Designing a minibinder against a Chryseolinea adhesin head domain

The binder covers a patch of strands and loops toward the C-terminal end of its target, the head GIN domain of a putative auto-transporter adhesin from Chryseolinea. This surface mixes a methionine, a tyrosine and histidines with charged and amide side chains.

Target sequence: MTTLFRILALIALLYLTEGIQKAVGQPVKQARSVKFFENVVLETSDHTVVQIHECKTAGVAIKADAAWIDKIKTSVSGTTLTVHVDEKNADDGNVEICIQLPILRKISLNGGGYVQVIDGNLGADLETSITGGGRIKFEEKSHVQNLFGRVSGGGTVEALNLMSEKASILIVGGGEVMLQVHEALEGKIIGGGNILYEGDPQVSSQISGGGRVASRYSLFPAL

Starting binder, 64 residues forming two helices joined by a loop: SDEEEIARLFAELVRAHERVHDFVDAHGLGPYTPEQQAEFNRLYREWSAAGRAFFRRRREVRAR

Predicted starting complex, target first:
């Protein structure tokens, strides 16, 4: 009697201890069943890292603390994937999201975090936008015909490895866009943001505030 | 083929861009000597020309 009760109590304590360890910091991975998409909307936090890859099949995988992973919502409406990370408390763990798709046409980052477009079959046109303080970086050498960029807030788009024929960029606030453009750049800034370009495009700009549209390098014609 | 030509022009564009970045990695953003400035300008113009060639050919192929 007493010995059996003590054994059952120890077994129950081990289950409780295991549950606590899982909640505190044991990350889990979860594949999400999603329909086809070509557009990505991320509603994410500063602790979120997103990687985007080219793949024949659309897919989403998430790595997060077991206590948090069910608070990360994924859905597809039309051809738009939305990933939403719920409001966090002070104990929020890191969130890693891997997204794969055949062609990326639009990436929107609403909030914080860091989005890496690792590789991709980009369409002829790409829309990239940030609302908030997050960061989007295009890592592998790639190209588009038209790049449309928008930053509202203090976020950063790093697109130096994305070779664009034409680009149209809007910044509202203090954000930054760095890009490579070869034929034409239209830039608009409201506030103190920066559009920094490489290439030798025709440049048209409208600046209201202390921002700038400038070459990343001083090219001095004819010495 | 058109695809092979596009890939070749893109590889040339990528290489030209890397040469500009390699120069900046080696010499910083300036100030440059007159010789360094002439070399930077040459690398930048070569890159600009490679970009225009690539995107011109892309447009021609898409228009077919």
């Amino acid at each position: 009697m007493t010995t059996l009760f003590r054994i059952l109590a120890l077994i129950a304590l081990l289950y409780l201890t295991e549950g606590i360890q899982k909640a505190v910091g044991q990350p889990v991975k979860q594949a999400r069943s999603v329909k086809f998409f070509e557009n990505v909307v991320l509603e994410t936090s500063d602790h979120t890292v997103v990687q985007i890859h080219e793949c024949k099949t659309a897919g989403v995988a998430i790595k997060a603390d077991a206590a948090w992973i069910d608070k990360i919502k994924t859905s597809v409406s039309g051809t738009t994937l939305t990933v939403h990370v719920d409001e966090k408390n002070a104990d929020d763990g890191n969130v890693e999201i891997c997204i794969q798709l055949p062609i990326l046409r639009k990436i929107s980052l609403n909030g914080g975090g860091y989005v890496q477009v690792i590789d991709g079959n980009l369409g002829a046109d790409l829309e990239t936008s940030i609302t908030g303080g997050g960061r989007i970086k295009f890592e592998e050498k790639s190209h588009v015909q038209n790049l449309f960029g928008r930053v509202s807030g203090g976020g950063t788009v790093e697109a130096l490895n994305l070779m664009s024929e034409k680009a149209s960029i809007l910044i509202v606030g203090g954000g930054e866009v760095m890009l490579q453009v070869h034929e034409a750049l239209e830039g608009k800034i409201i506030g103190g943001g920066n559009i920094l370009y490489e290439g030798d495009p025709q440049v048209s700009s409208q600046i209201s505030g202390g921002g700038r549209v400038a070459s990343r390098y001083s090219l001095f014609p004819a010495l | 083929s058109d695809e092979e030509e596009i890939a070749r022009l893109f590889a040339e564009l990528v290489r030209a861009h890397e040469r500009v970045h390699d120069f900046v990695d080696a010499h910083g953003l300036g100030p440059y000597t007159p010789e360094q400035q002439a070399e930077f300008n040459r690398l930048y113009r070569e890159w600009s020309a490679a970009g225009r060639a690539f995107f011109r050919r892309r447009r021609e192929v898409r228009a077919r």

Every structure and every effect on binding described here is a computer's prediction, not a measurement. Each mutant is made from the best design so far, called the reference, and compared with it. Residues numbered up to 64 are the binder's, and those above 100 are the target's.

1. L13Y and R52E replace Leu13, which rests against the target's Met163, and Arg52, which hydrogen-bonds to the backbone of Asp200. Claim: mutant and reference are predicted to bind about equally. True or false? Result: False; predicted binding is far worse. The mutant cannot be placed reliably on the target. Tyrosine may crowd Met163, or glutamate may be repelled by Asp200.

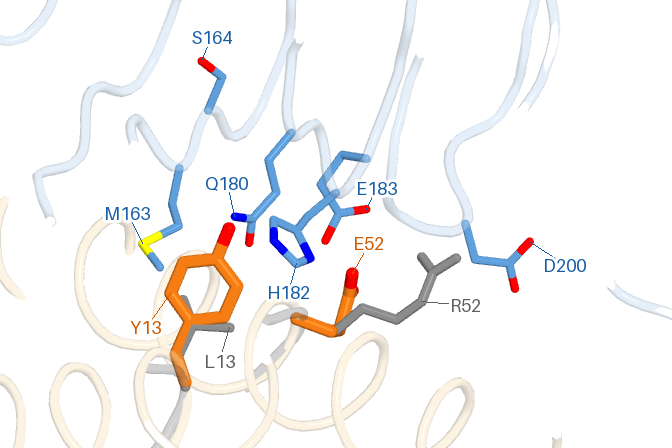
L13Y and R52E overlaid on the earlier pose, with old side chains gray, new ones orange and target residues, including Met163 and Asp200, blue. Dashes in these pictures mark polar contacts in a single prediction; the text follows the consensus of the predictions, so the two can differ.

2. R58V replaces an arginine in helix 2 that lies against the target's His143. Relative to the reference, is this mutant predicted to bind more tightly or more loosely? Result: More tightly, and it becomes the reference. Val58 and Arg62 both settle against Gln145, although His21 loses its hydrogen bond to Tyr217. A small, uncharged side chain may fit here more easily than arginine.

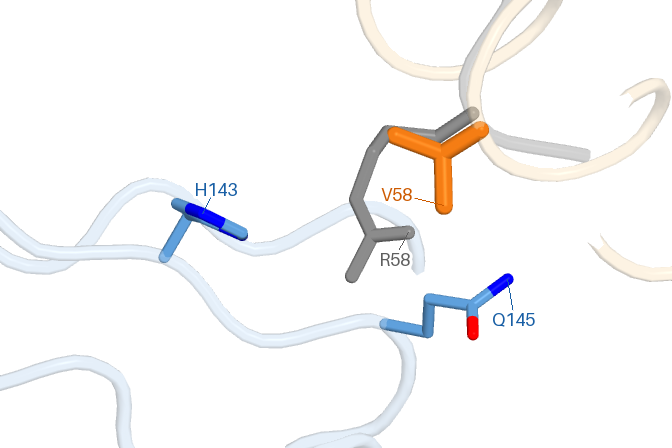
R58V with target residues His143 and Gln145.

3. F10I and V20F alter helix 1, where Phe10 covers the target's Lys141, Ser142, His143 and Met163, and Val20 grazes Tyr217. Would you expect them to loosen the binder's hold? Result: Yes, the modelled hold loosens greatly. Ile10 keeps only Met163, and Phe20 leans on Tyr217, while His17 and His21 lose their packing against Gln180 and Glu198. Lost coverage or a helix displaced by the bulkier Phe20 could be responsible.

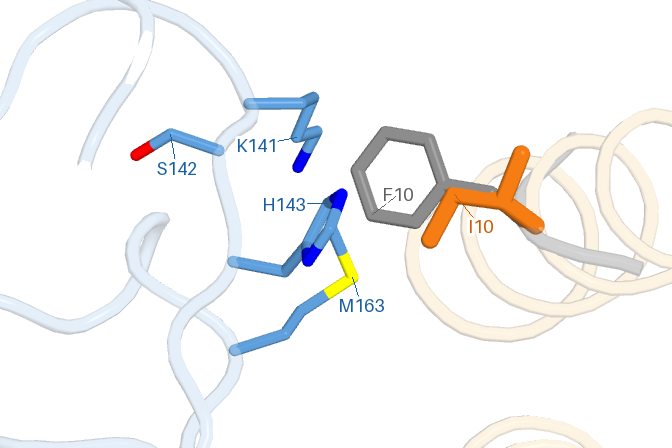
F10I with target residues Lys141, Ser142, His143 and Met163.

4. G30I changes a loop glycine with no lasting target contact, and R59V replaces an arginine salt-bridged to Glu165. True or false: predicted binding changes very little. Result: False; it deteriorates. Val59 only brushes Gln145 and Glu165, Ile30 finds no partner, and Leu29 leaves Tyr217. Either the missing charge pair or a distorted loop may explain the decline.

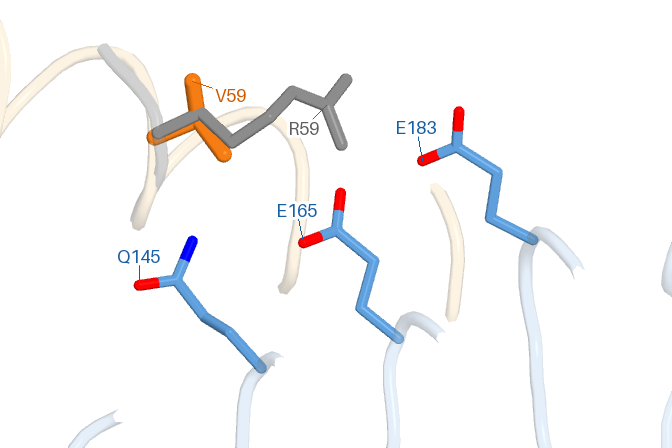
R59V with target residues Gln145, Glu165 and Glu183.

5. E18D shortens a glutamate in helix 1 that just reaches the target's Lys141. Describe the change in predicted affinity. Result: It holds steady, and the reference stays. Asp18 forms a salt bridge with Lys141, but such pairs often add little when water competes for both charges.

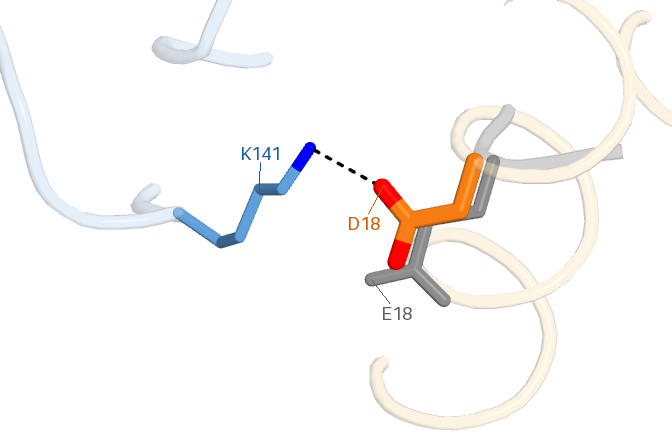
E18D with target residue Lys141.

6. Q37W and Y44M alter helix 2. Gln37 skims the target's Phe220 and Pro221, while Tyr44 lies against Gly199 and Tyr217 and hydrogen-bonds to the Gly199 backbone. Claim: predicted binding stays about equal. True or false? Result: False; it is far worse. Trp37 merely grazes Leu219, as Met44 does Tyr217. Losing the tyrosine's ring and hydroxyl is the likelier cause, though neither mutation is tested alone.

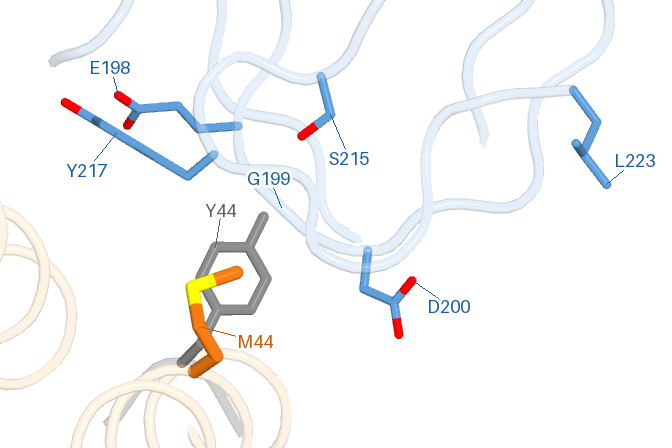
Y44M with target residues including Gly199 and Tyr217.

7. R45V replaces an arginine in helix 2 that has no regular partner on the target. Is the mutant predicted to be a tighter or a looser binder? Result: Neither; computed affinity roughly matches the reference, which is kept. Valine makes no lasting contact either, which probably explains the indifference.

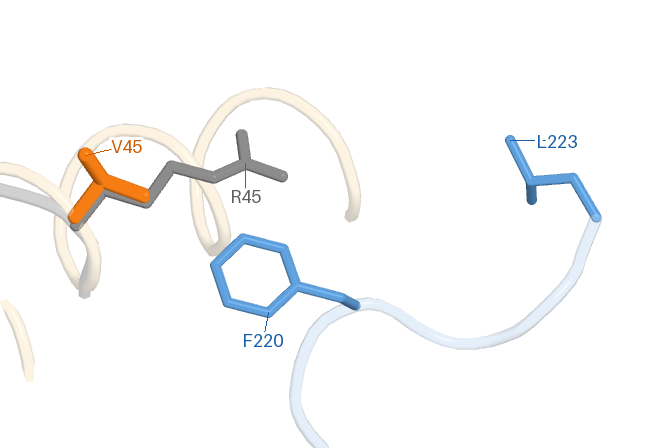
R45V with target residues Phe220 and Leu223.

8. F10Y adds a hydroxyl to the ring covering the target's Lys141 to His143 and Met163, and F40V removes a ring resting on Tyr217. Would you expect a looser hold? Result: Yes, the predicted hold is much looser. Tyr10 retains only His143 and Met163, and Val40 meets Phe220 instead of Tyr217. Poorer packing at either end of the interface could account for this.

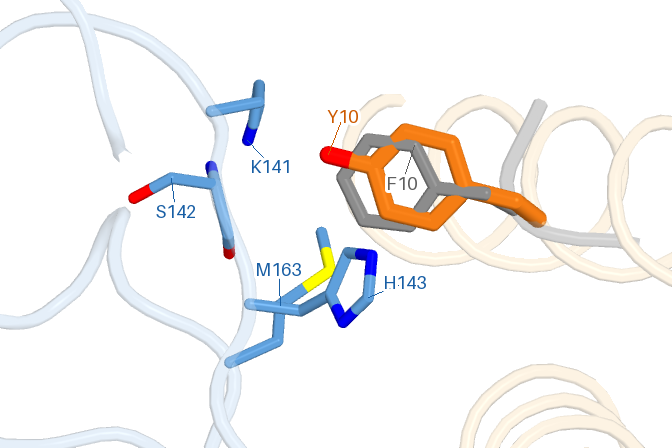
F10Y with target residues Lys141, Ser142, His143 and Met163.

9. E18F replaces the glutamate that brushes the target's Lys141, and F55T replaces a helix 2 ring spanning Met163, Ser164, Glu165 and His182. True or false: predicted binding hardly changes. Result: False; it deteriorates sharply. No dependable bound arrangement emerges. Threonine is probably too small to replace the broad contact of Phe55, although Phe18 may also do harm.

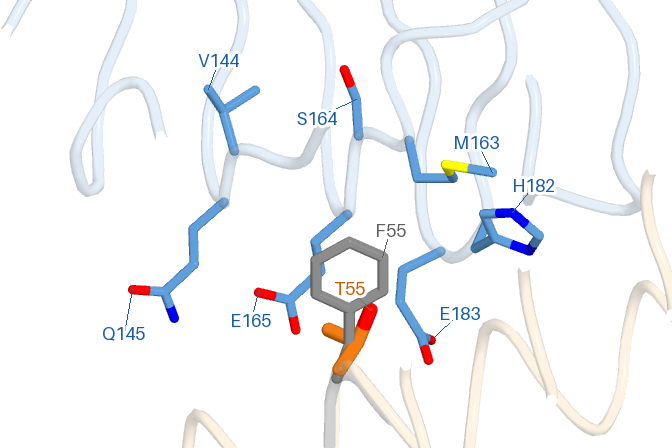
F55T overlaid on the earlier pose, with target residues including Met163, Ser164, Glu165 and His182.

10. R62F replaces an arginine near the end of helix 2 that touches the target's Ala124 and Gln145 and hydrogen-bonds to the latter. What happens to predicted affinity? Result: It falls. Phe62 makes no sustained contact, and new contacts from Val14 and His17 do not compensate. This edge of the site seems to suit a long, polar side chain.

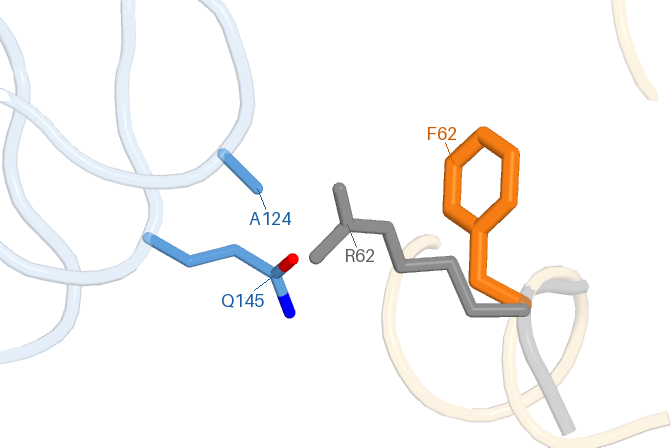
R62F with target residues Ala124 and Gln145.

11. F40H changes the ring resting on the target's Tyr217. W47Y replaces a tryptophan that hydrogen-bonds to Gln180 and also contacts His182, Glu198 and Gly199. Claim: mutant and reference are predicted to bind about equally. True or false? Result: False; the mutant is predicted to bind better and becomes the reference. His40 stays on Tyr217, and Tyr47 keeps the Gln180 bond while adding one to the Gly199 backbone. Val20 now packs against Tyr217, and His21 regains its bond to it. The added hydrogen bonding plausibly helps, but the gain belongs to the pair.

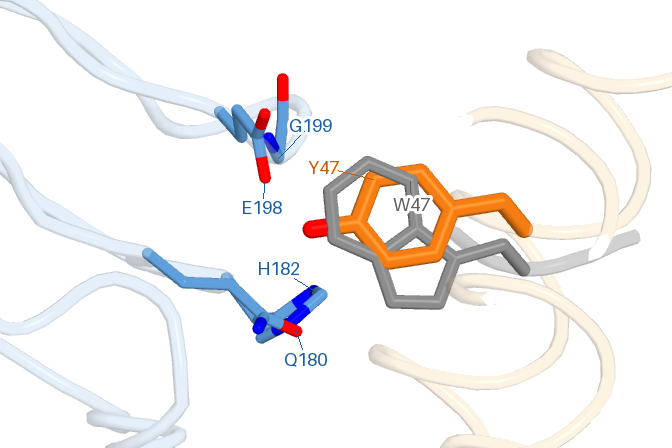
W47Y with target residues Gln180, His182, Glu198 and Gly199.

12. F10W enlarges the ring lying over the target's Lys141, Ser142, His143 and Met163. Is predicted binding tighter or looser than in the reference? Result: Neither; it is about the same, and the mutation is set aside. Trp10 covers the same residues, and His17 gains contact with Met163. There appears to be room for the larger ring but little reward.

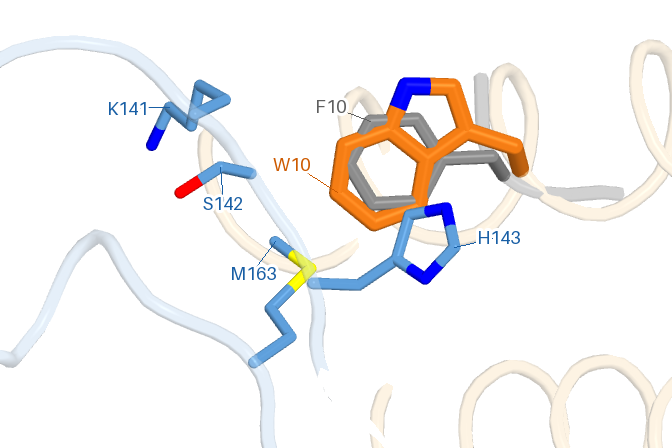
F10W with target residues Lys141, Ser142, His143 and Met163.

13. E3A removes a helix 1 charge with no stable target contact, and E18D shortens the glutamate grazing Lys141. Would you expect the hold to loosen? Result: No, the predicted hold is essentially unchanged, and the reference stays. Ala3 remains uninvolved, and the salt bridge from Asp18 to Lys141 again brings no evident benefit.

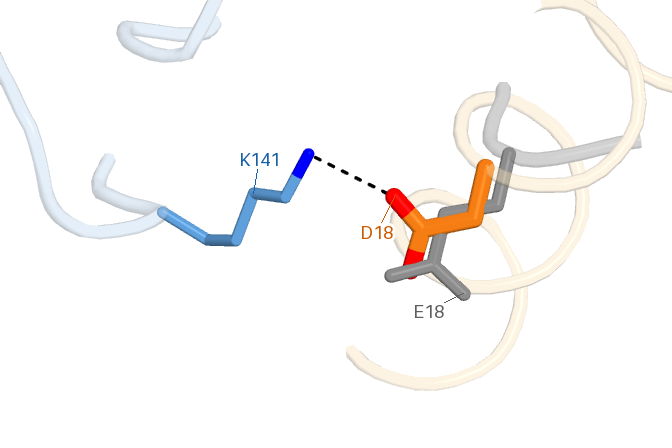
E18D with target residue Lys141.

14. Y47W reverts the tyrosine bonded to the target's Gln180 and Gly199, and R62Q replaces the arginine that lies against and bonds to Gln145. True or false: predicted binding changes very little. Result: False; it deteriorates greatly. Trp47 and Gln62 keep the bonds to Gln180 and Gln145, respectively. However, position 47 loses its backbone bond, position 62 its packing, and Arg59 a salt bridge to Glu183. These losses may add up, with each mutation's share unknown.

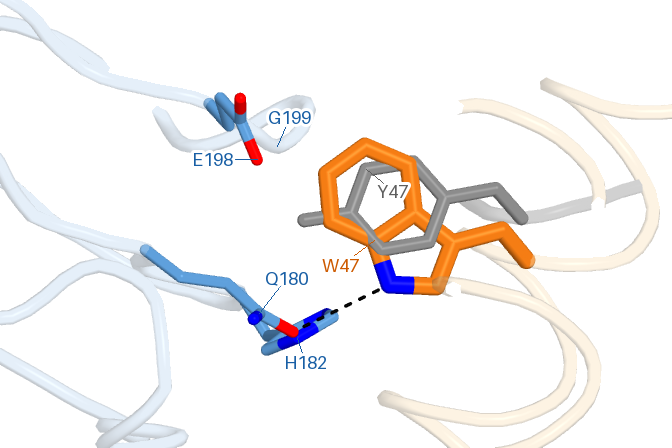
Y47W with target residues Gln180, His182, Glu198 and Gly199.

15. F10N replaces the ring covering the target's Lys141 to His143 and Met163, and F54L replaces another ring touching His143. Describe the change in predicted affinity. Result: It holds steady, so the reference is retained. Asn10 hydrogen-bonds to His143 and the Lys141 backbone, and Leu54 still meets His143. Leu13, Val14 and Glu18 also gain contacts. These interactions may offset the lost packing, suggesting that position 10 need not be aromatic.

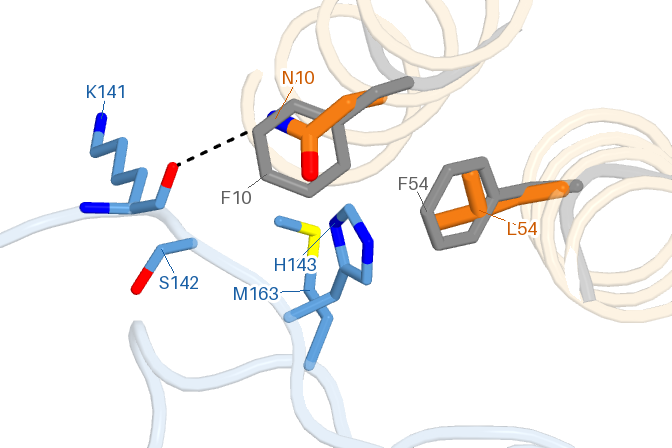
F10N and F54L with target residues Lys141, Ser142, His143 and Met163.

16. F10W enlarges the ring on that same patch, while V58M lengthens a valine that now only skims the target's Gln145. Claim: predicted binding about equals that of the reference. True or false? Result: False; it improves, and this mutant becomes the reference. Trp10 keeps the phenylalanine's partners, Met58 brushes His143, His17 reaches Met163, and Arg62 gains a salt bridge to Glu165. Since F10W alone is neutral, V58M seems to make the difference, by itself or together with Trp10. Its own faint contact does not explain the gain.

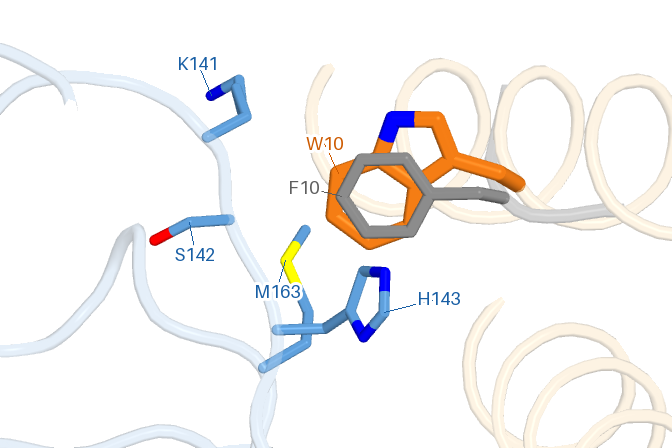
F10W with target residues Lys141, Ser142, His143 and Met163.

17. H17A trims a histidine that touches the target's Met163 and hydrogen-bonds to Gln180 and Glu198. Y47F removes the hydroxyl from the tyrosine bonded to Gln180 and Gly199. Is the mutant predicted to be a tighter or a looser binder? Result: Far looser. Phe47 preserves the ring's packing without its hydrogen bonds, and Ala17 scarcely reaches Met163 and Gln180. The polar network around Gln180 therefore looks important, though the two effects cannot be separated.

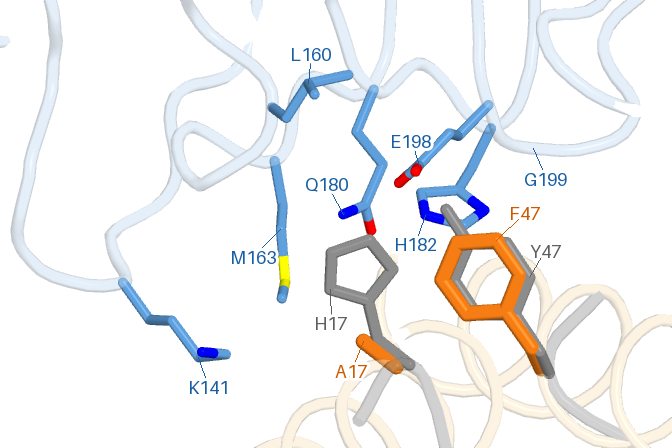
Y47F and H17A with target residues including Met163, Gln180, Glu198 and Gly199.

18. E18D shortens Glu18, which still makes only glancing contact with the target's Lys141. Would you expect it to loosen this reference's hold? Result: No, the modelled hold is about the same, and the mutation is not kept. Asp18 pairs with Lys141, perhaps gaining no more than it costs to shed water.

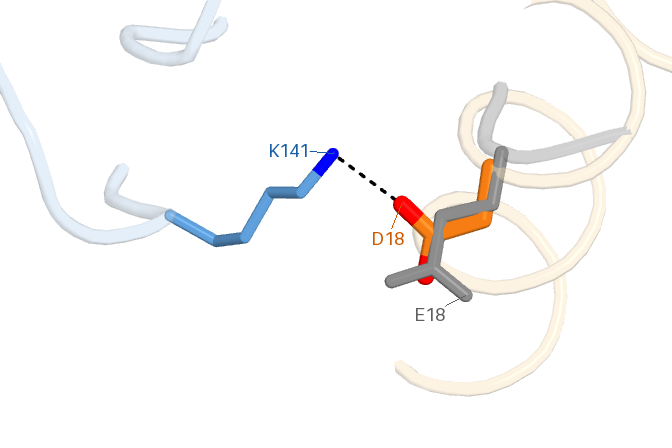
E18D with target residue Lys141.

The best design is mutant 16, which carries F10W, F40H, W47Y and R58M relative to the start. It is predicted to bind far better than the starting binder, and its interface is modelled with confidence.

Final sequence: SDEEEIARLWAELVRAHERVHDFVDAHGLGPYTPEQQAEHNRLYREYSAAGRAFFRRMREVRAR

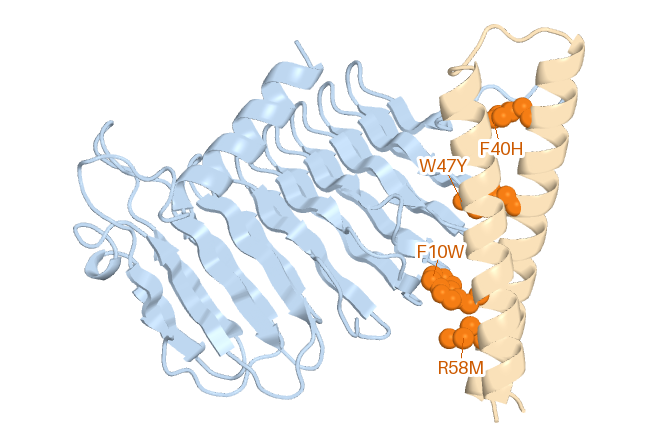
The final complex, with the target pale blue, the binder pale orange and side chains that differ from the start as orange spheres.

At the centre of this site, the predictions favor rings that both pack and form hydrogen bonds. The binder's Tyr44 and Tyr47 bond to the target's Gly199 backbone, Tyr47 and His17 to Gln180, and His17 and His21 to Glu198. On one side, Val20, Val24, Leu29, His40 and Tyr44 surround the target's Tyr217. On the other, Trp10, Leu13 and Phe55 provide nonpolar cover for Met163.

Position 10 accepts phenylalanine or tryptophan, and even asparagine when paired with Leu54. Toward the end of helix 2, the predictions favor an uncharged residue at 58, with methionine in the best design, and arginines at 59 and 62 facing the target's Gln145, Glu165 and Glu183.

They argue against phenylalanine at 62 and, on the evidence of paired mutations only, against stripping the central hydrogen bonds, putting small side chains at 40, 55 or 59, enlarging 13 or 20, or reversing the charge at 52. A salt bridge to the target's Lys141, or a change at the uninvolved positions 3 and 45, brings little predicted benefit.